Client: The target is RsfS, a ribosomal silencing factor from Chloroflexota, and the binder is an antibody Fv.

Target sequence: MEGQTLVQVHPTSNEQDDPLALAHRILEIFEEKQAEDLLLLDMRPVTLIADYFLISTTTSARQSRAVIDEVATRIKQEMGTHPLGIHGHPESGWVIMDYGSVVVHVFDPERRAYYDLEGLWADAPVVVRVA

Starting Fv: VH: QVQLQESGPGLVKPSETLSVTCTVSGGSISSDMRPWGWIRQPPGKGLEWIGSILALVLPTYNPSLKSRVTISVDTSKNQFSLKLSSVTAADTAVYYCARQRNVRSDGGPGRVFFVFEHWGQGTLVTVSS VL: DIQMTQSPSTLSASVGDSVTITCRASQSISNKLAWYQQKPGKAPKLLIYKASSLQSGVPSRFSGSGSGTEFTLTISSLQPDDFATYYCQQNQGWRITFGQGTKLEIK

Modelled complex:
Amino acid sequence: MEGQTLVQVHPTSNEQDDPLALAHRILEIFEEKQAEDLLLLDMRPVTLIADYFLISTTTSARQSRAVIDEVATRIKQEMGTHPLGIHGHPESGWVIMDYGSVVVHVFDPERRAYYDLEGLWADAPVVVRVA
Amino acid sequence: QVQLQESGPGLVKPSETLSVTCTVSGGSISSDMRPWGWIRQPPGKGLEWIGSILALVLPTYNPSLKSRVTISVDTSKNQFSLKLSSVTAADTAVYYCARQRNVRSDGGPGRVFFVFEHWGQGTLVTVSS
Amino acid sequence: DIQMTQSPSTLSASVGDSVTITCRASQSISNKLAWYQQKPGKAPKLLIYKASSLQSGVPSRFSGSGSGTEFTLTISSLQPDDFATYYCQQNQGWRITFGQGTKLEIK
């Protein structure tokens, strides 16, 4: 019997149902692109909006754009997944890549200190921290 | 200059969902990474913060309302909205939207200090049978 | 939760007077304190942030002071336009709370 339950259908056989695997893969890409001050937070105990936040720092708009493009390209190629949305701009110093279960933050140093997401969600457990 | 205008239903029945929309003009909500907030004021009473949404996707809610509140953004309409479920007469209030600014503090836990620098005019929502 | 208590609840004064409104936090909030003015039928307006910093466009007869748990808003040389309700506001982390308000009435 088809159609008795509405289930969100993912477009591929990739690991769309494993948010932690997605977060770790993006973190690895950040490391390869030399993004700094990497932080992976478990948001599940503190909010319903996402399972994980992944936060990083880049030192120029050019690096920010390169990191964002690389993440989008490689996650599409390797996991068949696209962001639900990308918000902000590299020139503004804060870009969000919304993968649904994982929300990715790419900051410049000034904006990271200004918004202090780690302080705002200080109750969220830290999964990974890379300086 | 950024301007905000609330639009709401006027009257909502008990147990239903209250919905208010804030329309932003004089600036783009999608290009402005500042927080956008909802505050309410029951008639003759004080101000109560309901929640805010940072960067279009990061809501924070008043713990006393958290289980009933959703804040969302529609960038194509330059709007952000409040939904409050399972309302009672206690939810009768003027509902304000506001643009926030982080003025940063160096003291105490965390450095985040958000103030409400631009407000809409408010819209009254009455919860009544 | 941090409770914000304002005093007095109501204050009567004449044009030209100087008045002081106080806000007390149930625990230290450092300088994370703002003051708002609200006239009947209008939205609140930001006056003071970080306890003592004057918001752009606010007259210098408004001033704020305090740190920790006790804060004051002082209005010198009251003008007719200053008769309104005043609220303090804090946020520590993601939690925002307002005081219950102080109504300043013309005598």

Where is the site?

Consultant: It spans strand residues of the target, including His87, Trp94 and Ile96, a helical region with Tyr114, Tyr115 and Leu120, and loop residues such as Ile49, Asp116 and Trp121. All structures and outcomes here are computed from models of the complex, not measured. Binder residues carry a VH or VL label, and numbering is sequential along each chain.

Client: What happens with VH L54N and L56D together?

Consultant: This candidate scores below the starting design. In CDR-H2, VH Leu54 rests against the target's Trp94 and Tyr115, while VH Leu56 has no consistent partner. With both replaced, the Fv cannot be placed reliably. Putting polar groups beside an aromatic surface is a plausible cause, though neither replacement is tested alone.

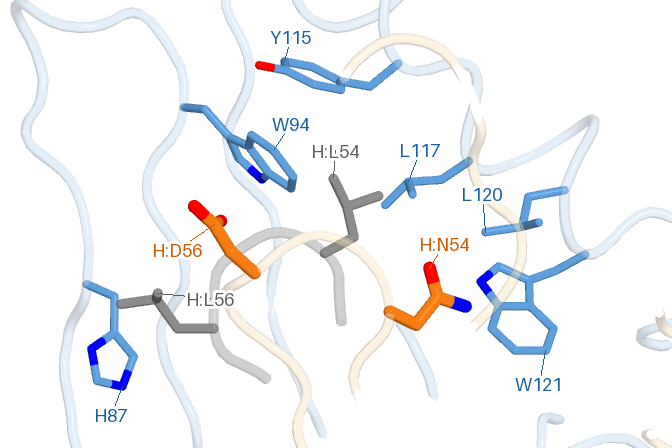
VH L54N and L56D near target Trp94 and Tyr115, with old side chains in gray, new ones in orange and target residues in blue. These views use one predicted model apiece and draw its polar contacts as dashes; the description keeps to bonds found in a majority of the models.

Client: And VH G110N?

Consultant: It scores about level with the start, so it is not kept. VH Gly110, in CDR-H3, only grazes the target's Asp116, whereas asparagine lies against Gly119 and hydrogen-bonds to its backbone. Meanwhile, VH Leu58 loses target Phe53 and Trp94, and VH Thr60 loses Trp121. The gain and losses may cancel.

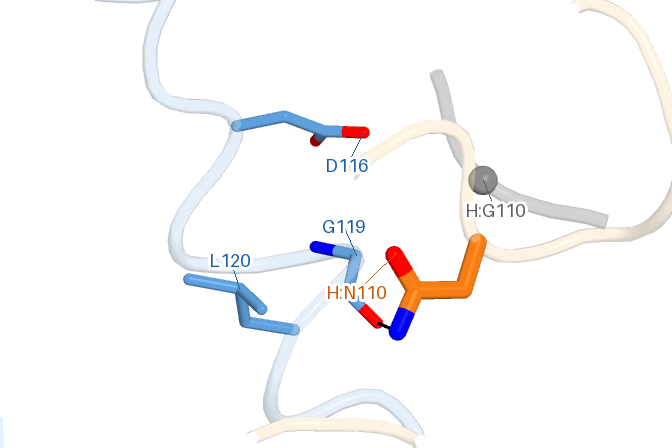
VH G110N with target Asp116, Gly119 and Leu120.

Client: What does VH M33F do?

Consultant: It is predicted to boost binding, giving a new best design so far. VH Met33, in CDR-H1, packs against target Trp94 and makes a backbone hydrogen bond to Tyr115. Phenylalanine keeps Trp94 and adds Gly88, although that bond disappears, as does one from the VH Arg111 backbone to target Asp116. A flat, rigid ring probably covers this patch better than flexible methionine.

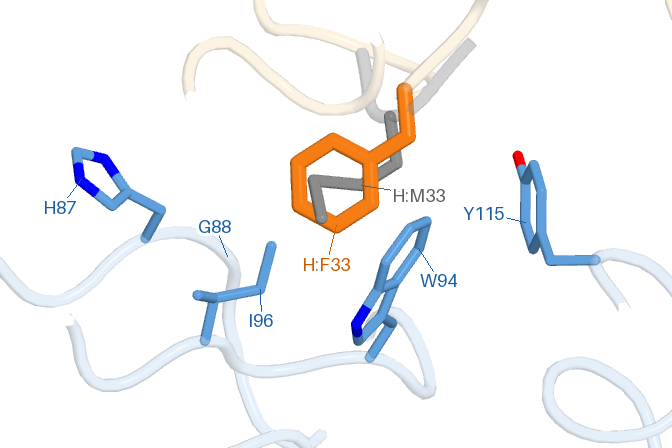
VH M33F with target His87, Gly88, Trp94, Ile96 and Tyr115.

Client: How about adding VH L56Q and T60I?

Consultant: Predicted binding is essentially unchanged, and neither is carried forward. Glutamine at VH 56 finds no lasting partner, just like leucine, and isoleucine at VH 60 meets target Trp121 as threonine does. VH Leu58 also reaches Trp121, and VH Lys66 reaches target Leu48, without evident benefit.

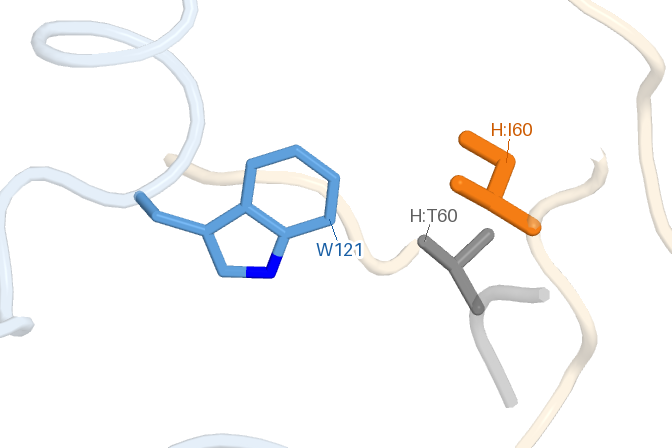
VH T60I beside target Trp121.

Client: What about VH F33A and P59Q with VL R95T?

Consultant: That candidate scores far below the best design so far. Beforehand, VH Phe33 covers target Gly88 and Trp94, VH Pro59 in CDR-H2 sits against Ile49, and VL Arg95 in CDR-L3 has no regular contact. Afterwards, no dependable binding arrangement emerges. Removing the ring and the proline could each be costly, but their shares cannot be separated.

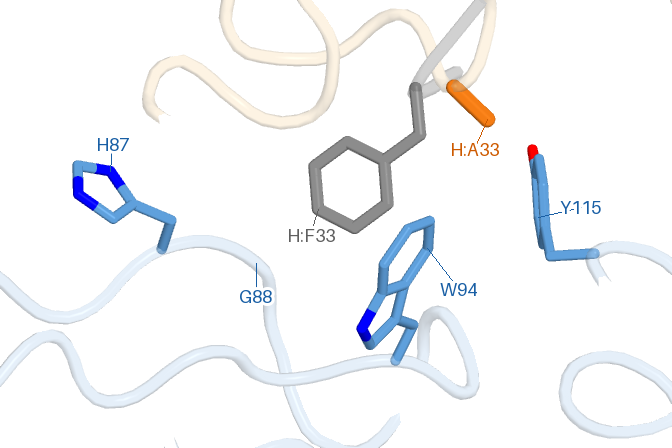
VH F33A, with the variant laid onto the earlier design's pose, near target His87, Gly88, Trp94 and Tyr115.

Client: And VH P59T alone?

Consultant: This replacement is predicted to diminish binding. Proline packs against the target's Ile49, while threonine leaves the Fv's placement uncertain. Proline offers a nonpolar ring and also restricts the backbone, so it may hold CDR-H2 in a shape that suits the target.

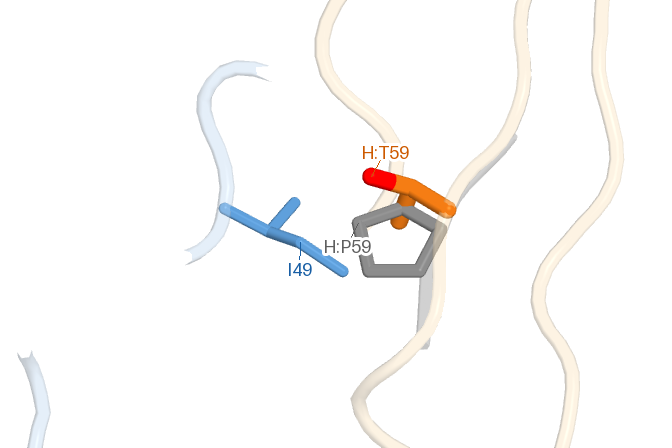
VH P59T beside target Ile49.

Client: How does VH R111G with F113Y fare?

Consultant: The pair scores above the best design so far, and both CDR-H3 replacements are kept. VH Arg111 only brushes target Asp116 and Gly119, and glycine still brushes Asp116. Neither ring at VH 113 makes steady contact. VH Leu58 loses target Phe53, and VH Asn102 loses a bond from its backbone to Tyr114. These contacts do not explain the gain.

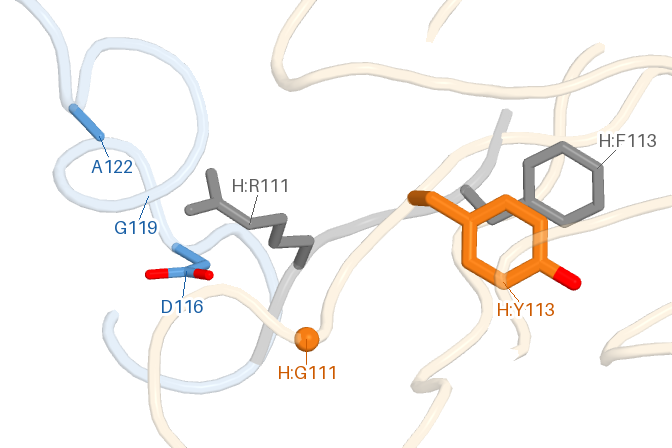
VH R111G and F113Y with target Asp116, Gly119 and Ala122.

Client: What comes of VH V57M?

Consultant: Predicted binding diminishes. VH Val57, in CDR-H2, lies against the target's His87, whereas methionine meets Val103 and the Fv shifts. VH Phe33 gains target His87 and Ile96 but loses Tyr115, VH Leu58 regains Phe53, and VH Thr60 loses Trp121. The longer side chain seems to fit only by reseating the binder less favorably.

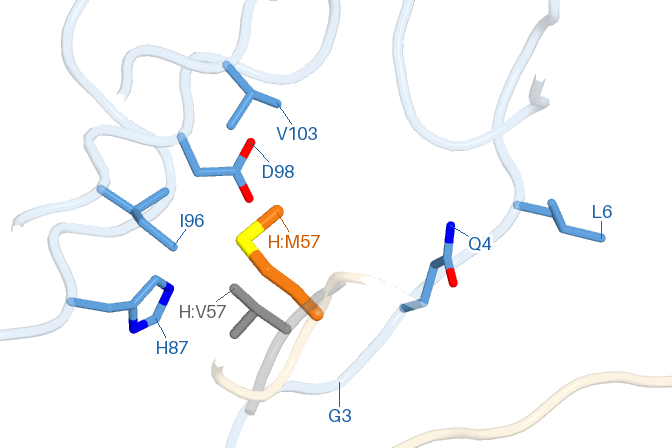
VH V57M with nearby target residues, including His87, Ile96 and Val103.

Client: And VH N102L?

Consultant: It scores above the best design so far and takes its place. VH Asn102, in CDR-H3, touches target Tyr114 and hydrogen-bonds to its backbone. Leucine gives up that bond but packs against both Tyr114 and Tyr115, while VH Arg104 picks up a bond to the Tyr114 backbone. The tyrosine rings appear to suit a nonpolar partner, with a neighbor serving the polar backbone.

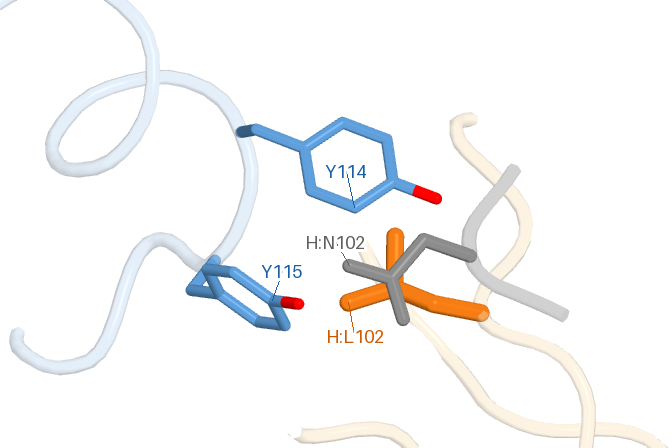
VH N102L with target Tyr114 and Tyr115.

Client: What about VH R34D and R104H with VL W94N?

Consultant: Together they are predicted to boost binding, and all are carried forward. VH 34, in CDR-H1, only skims target Tyr115 with either side chain. VH Arg104 bonds to the backbones of target Ala113 and Tyr114; histidine keeps the Tyr114 bond and also packs against that residue. In CDR-L3, VL Asn94 retains the old tryptophan's contact with target Trp121 and adds a backbone-to-backbone hydrogen bond with Leu120. The new contacts may help, but no replacement can be credited individually.

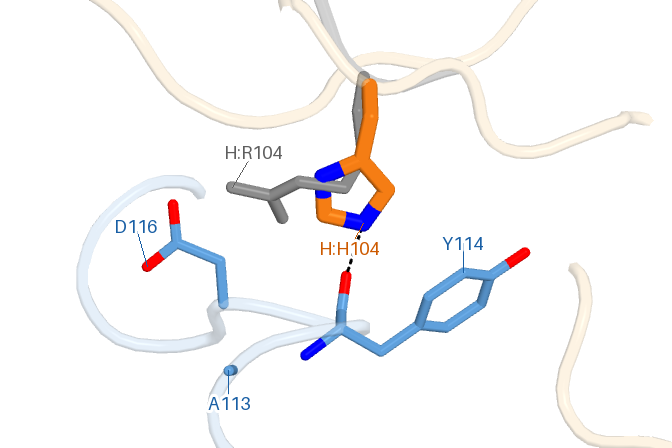
VH R104H with target Ala113, Tyr114 and Asp116.

Client: How do VH V57N, P59S and L102M do together?

Consultant: They score far below the best design so far. VH Val57 packs against target His87 and Ile96, but asparagine hardly reaches His87, and serine at VH 59 keeps only a faint touch on Ile49. The Fv shifts, with VH Leu54 leaving target Trp94 and VH Leu56 meeting His87. Methionine at VH 102 still contacts both tyrosines, so the polar replacements in CDR-H2 are the likelier cause.

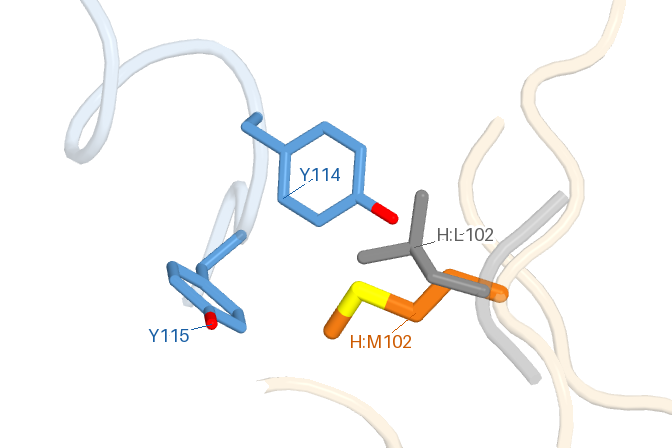
VH L102M with target Tyr114 and Tyr115.

Client: And VH L102R with H104R?

Consultant: The pair is predicted to diminish binding. VH Arg102 contacts target Tyr114 and bonds to its backbone, but lacks leucine's packing on Tyr115. VH Arg104 gives up histidine's bond and packing at Tyr114 and merely grazes Ala113. A new hydrogen bond from VH Asp34 to target Tyr115 apparently cannot make up for the reduced coverage of the rings.

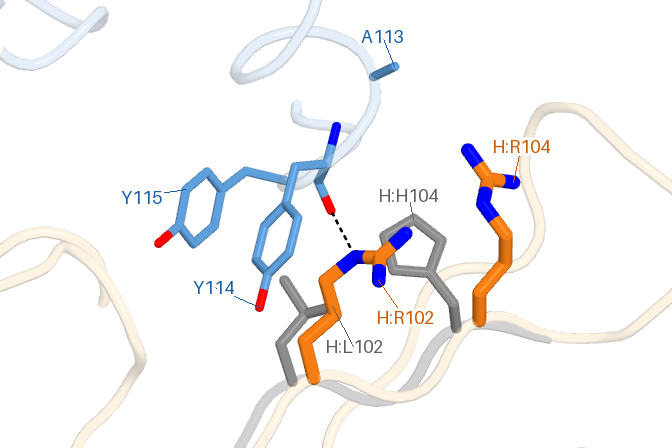
VH L102R and H104R with target Ala113, Tyr114 and Tyr115.

Client: What does VH D34S do?

Consultant: It scores about the same as the best design so far, so aspartate stays. VH Asp34 has only a marginal contact with target Tyr115, and serine has no steady one. The negative charge therefore seems unnecessary here.

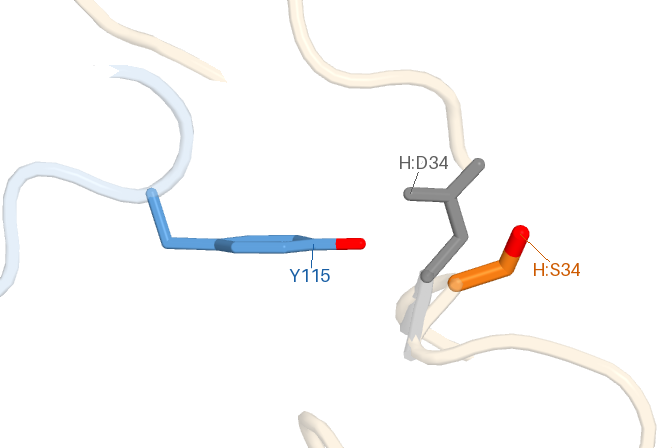
VH D34S near target Tyr115.

Client: And VH P59F?

Consultant: This candidate scores below the best design so far. Phenylalanine still packs against target Ile49, but neighboring VH Leu58 trades Ile96 for Phe53 and Leu117. Since both threonine and phenylalanine fall short, proline's compact shape or backbone constraint probably matters beyond simple nonpolar contact.

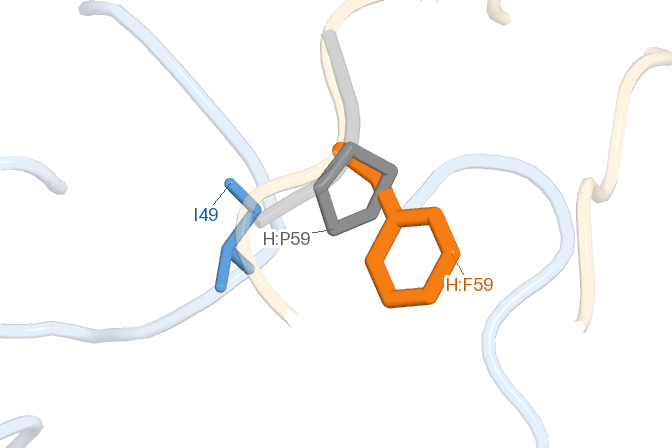
VH P59F beside target Ile49.

Client: Which design is best overall?

Consultant: The one carrying VH M33F, R34D, N102L, R104H, R111G and F113Y with VL W94N. It scores far above the start, and its interface is predicted with confidence.

Its sequence: VH: QVQLQESGPGLVKPSETLSVTCTVSGGSISSDFDPWGWIRQPPGKGLEWIGSILALVLPTYNPSLKSRVTISVDTSKNQFSLKLSSVTAADTAVYYCARQRLVHSDGGPGGVYFVFEHWGQGTLVTVSS VL: DIQMTQSPSTLSASVGDSVTITCRASQSISNKLAWYQQKPGKAPKLLIYKASSLQSGVPSRFSGSGSGTEFTLTISSLQPDDFATYYCQQNQGNRITFGQGTKLEIK

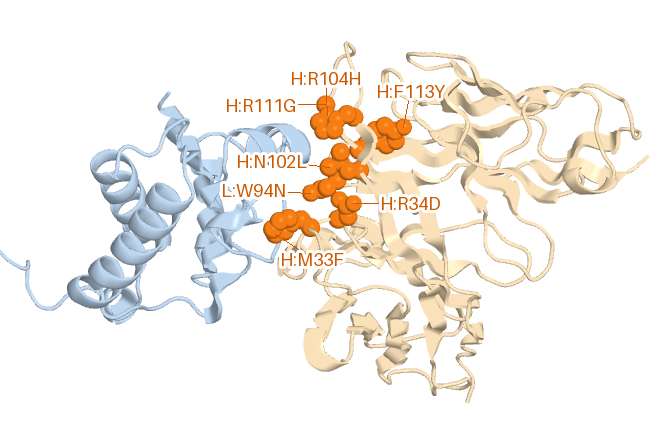
The whole final complex, with the target in pale blue, the binder in pale orange and side chains that differ from the start as orange spheres.

Client: So what does this target want from a binder?

Consultant: The predictions favor nonpolar coverage of its aromatic residues. An aromatic ring suits VH 33, where phenylalanine ends up against target Ser92, Trp94 and Tyr115. VH Leu54, Ala55 and Leu58 also gather around the target's Trp94. Compact valine is favored at VH 57, against target His87 and Ile96, and proline at VH 59, against Ile49.

At target Tyr114 and Tyr115, the favored arrangement is leucine at VH 102, with VH His104 supplying a hydrogen bond to the Tyr114 backbone. VH Val112 and Phe114 cover the target's Leu120, and VL Asn94 bonds to that residue's backbone while touching Trp121. The support for VH His104 and VL Asn94 comes only from combined replacements, as does that for VH Gly111 and Tyr113.

The predictions argue against replacing VH Pro59 or lengthening VH 57 and, less directly, against shrinking VH 33, making VH 54 or 57 polar, or pairing arginines at VH 102 and 104. VH 34, 56, 60 and 110 look more tolerant. Above all, an added hydrogen bond does not appear to be worth losing packing against this target's aromatic rings.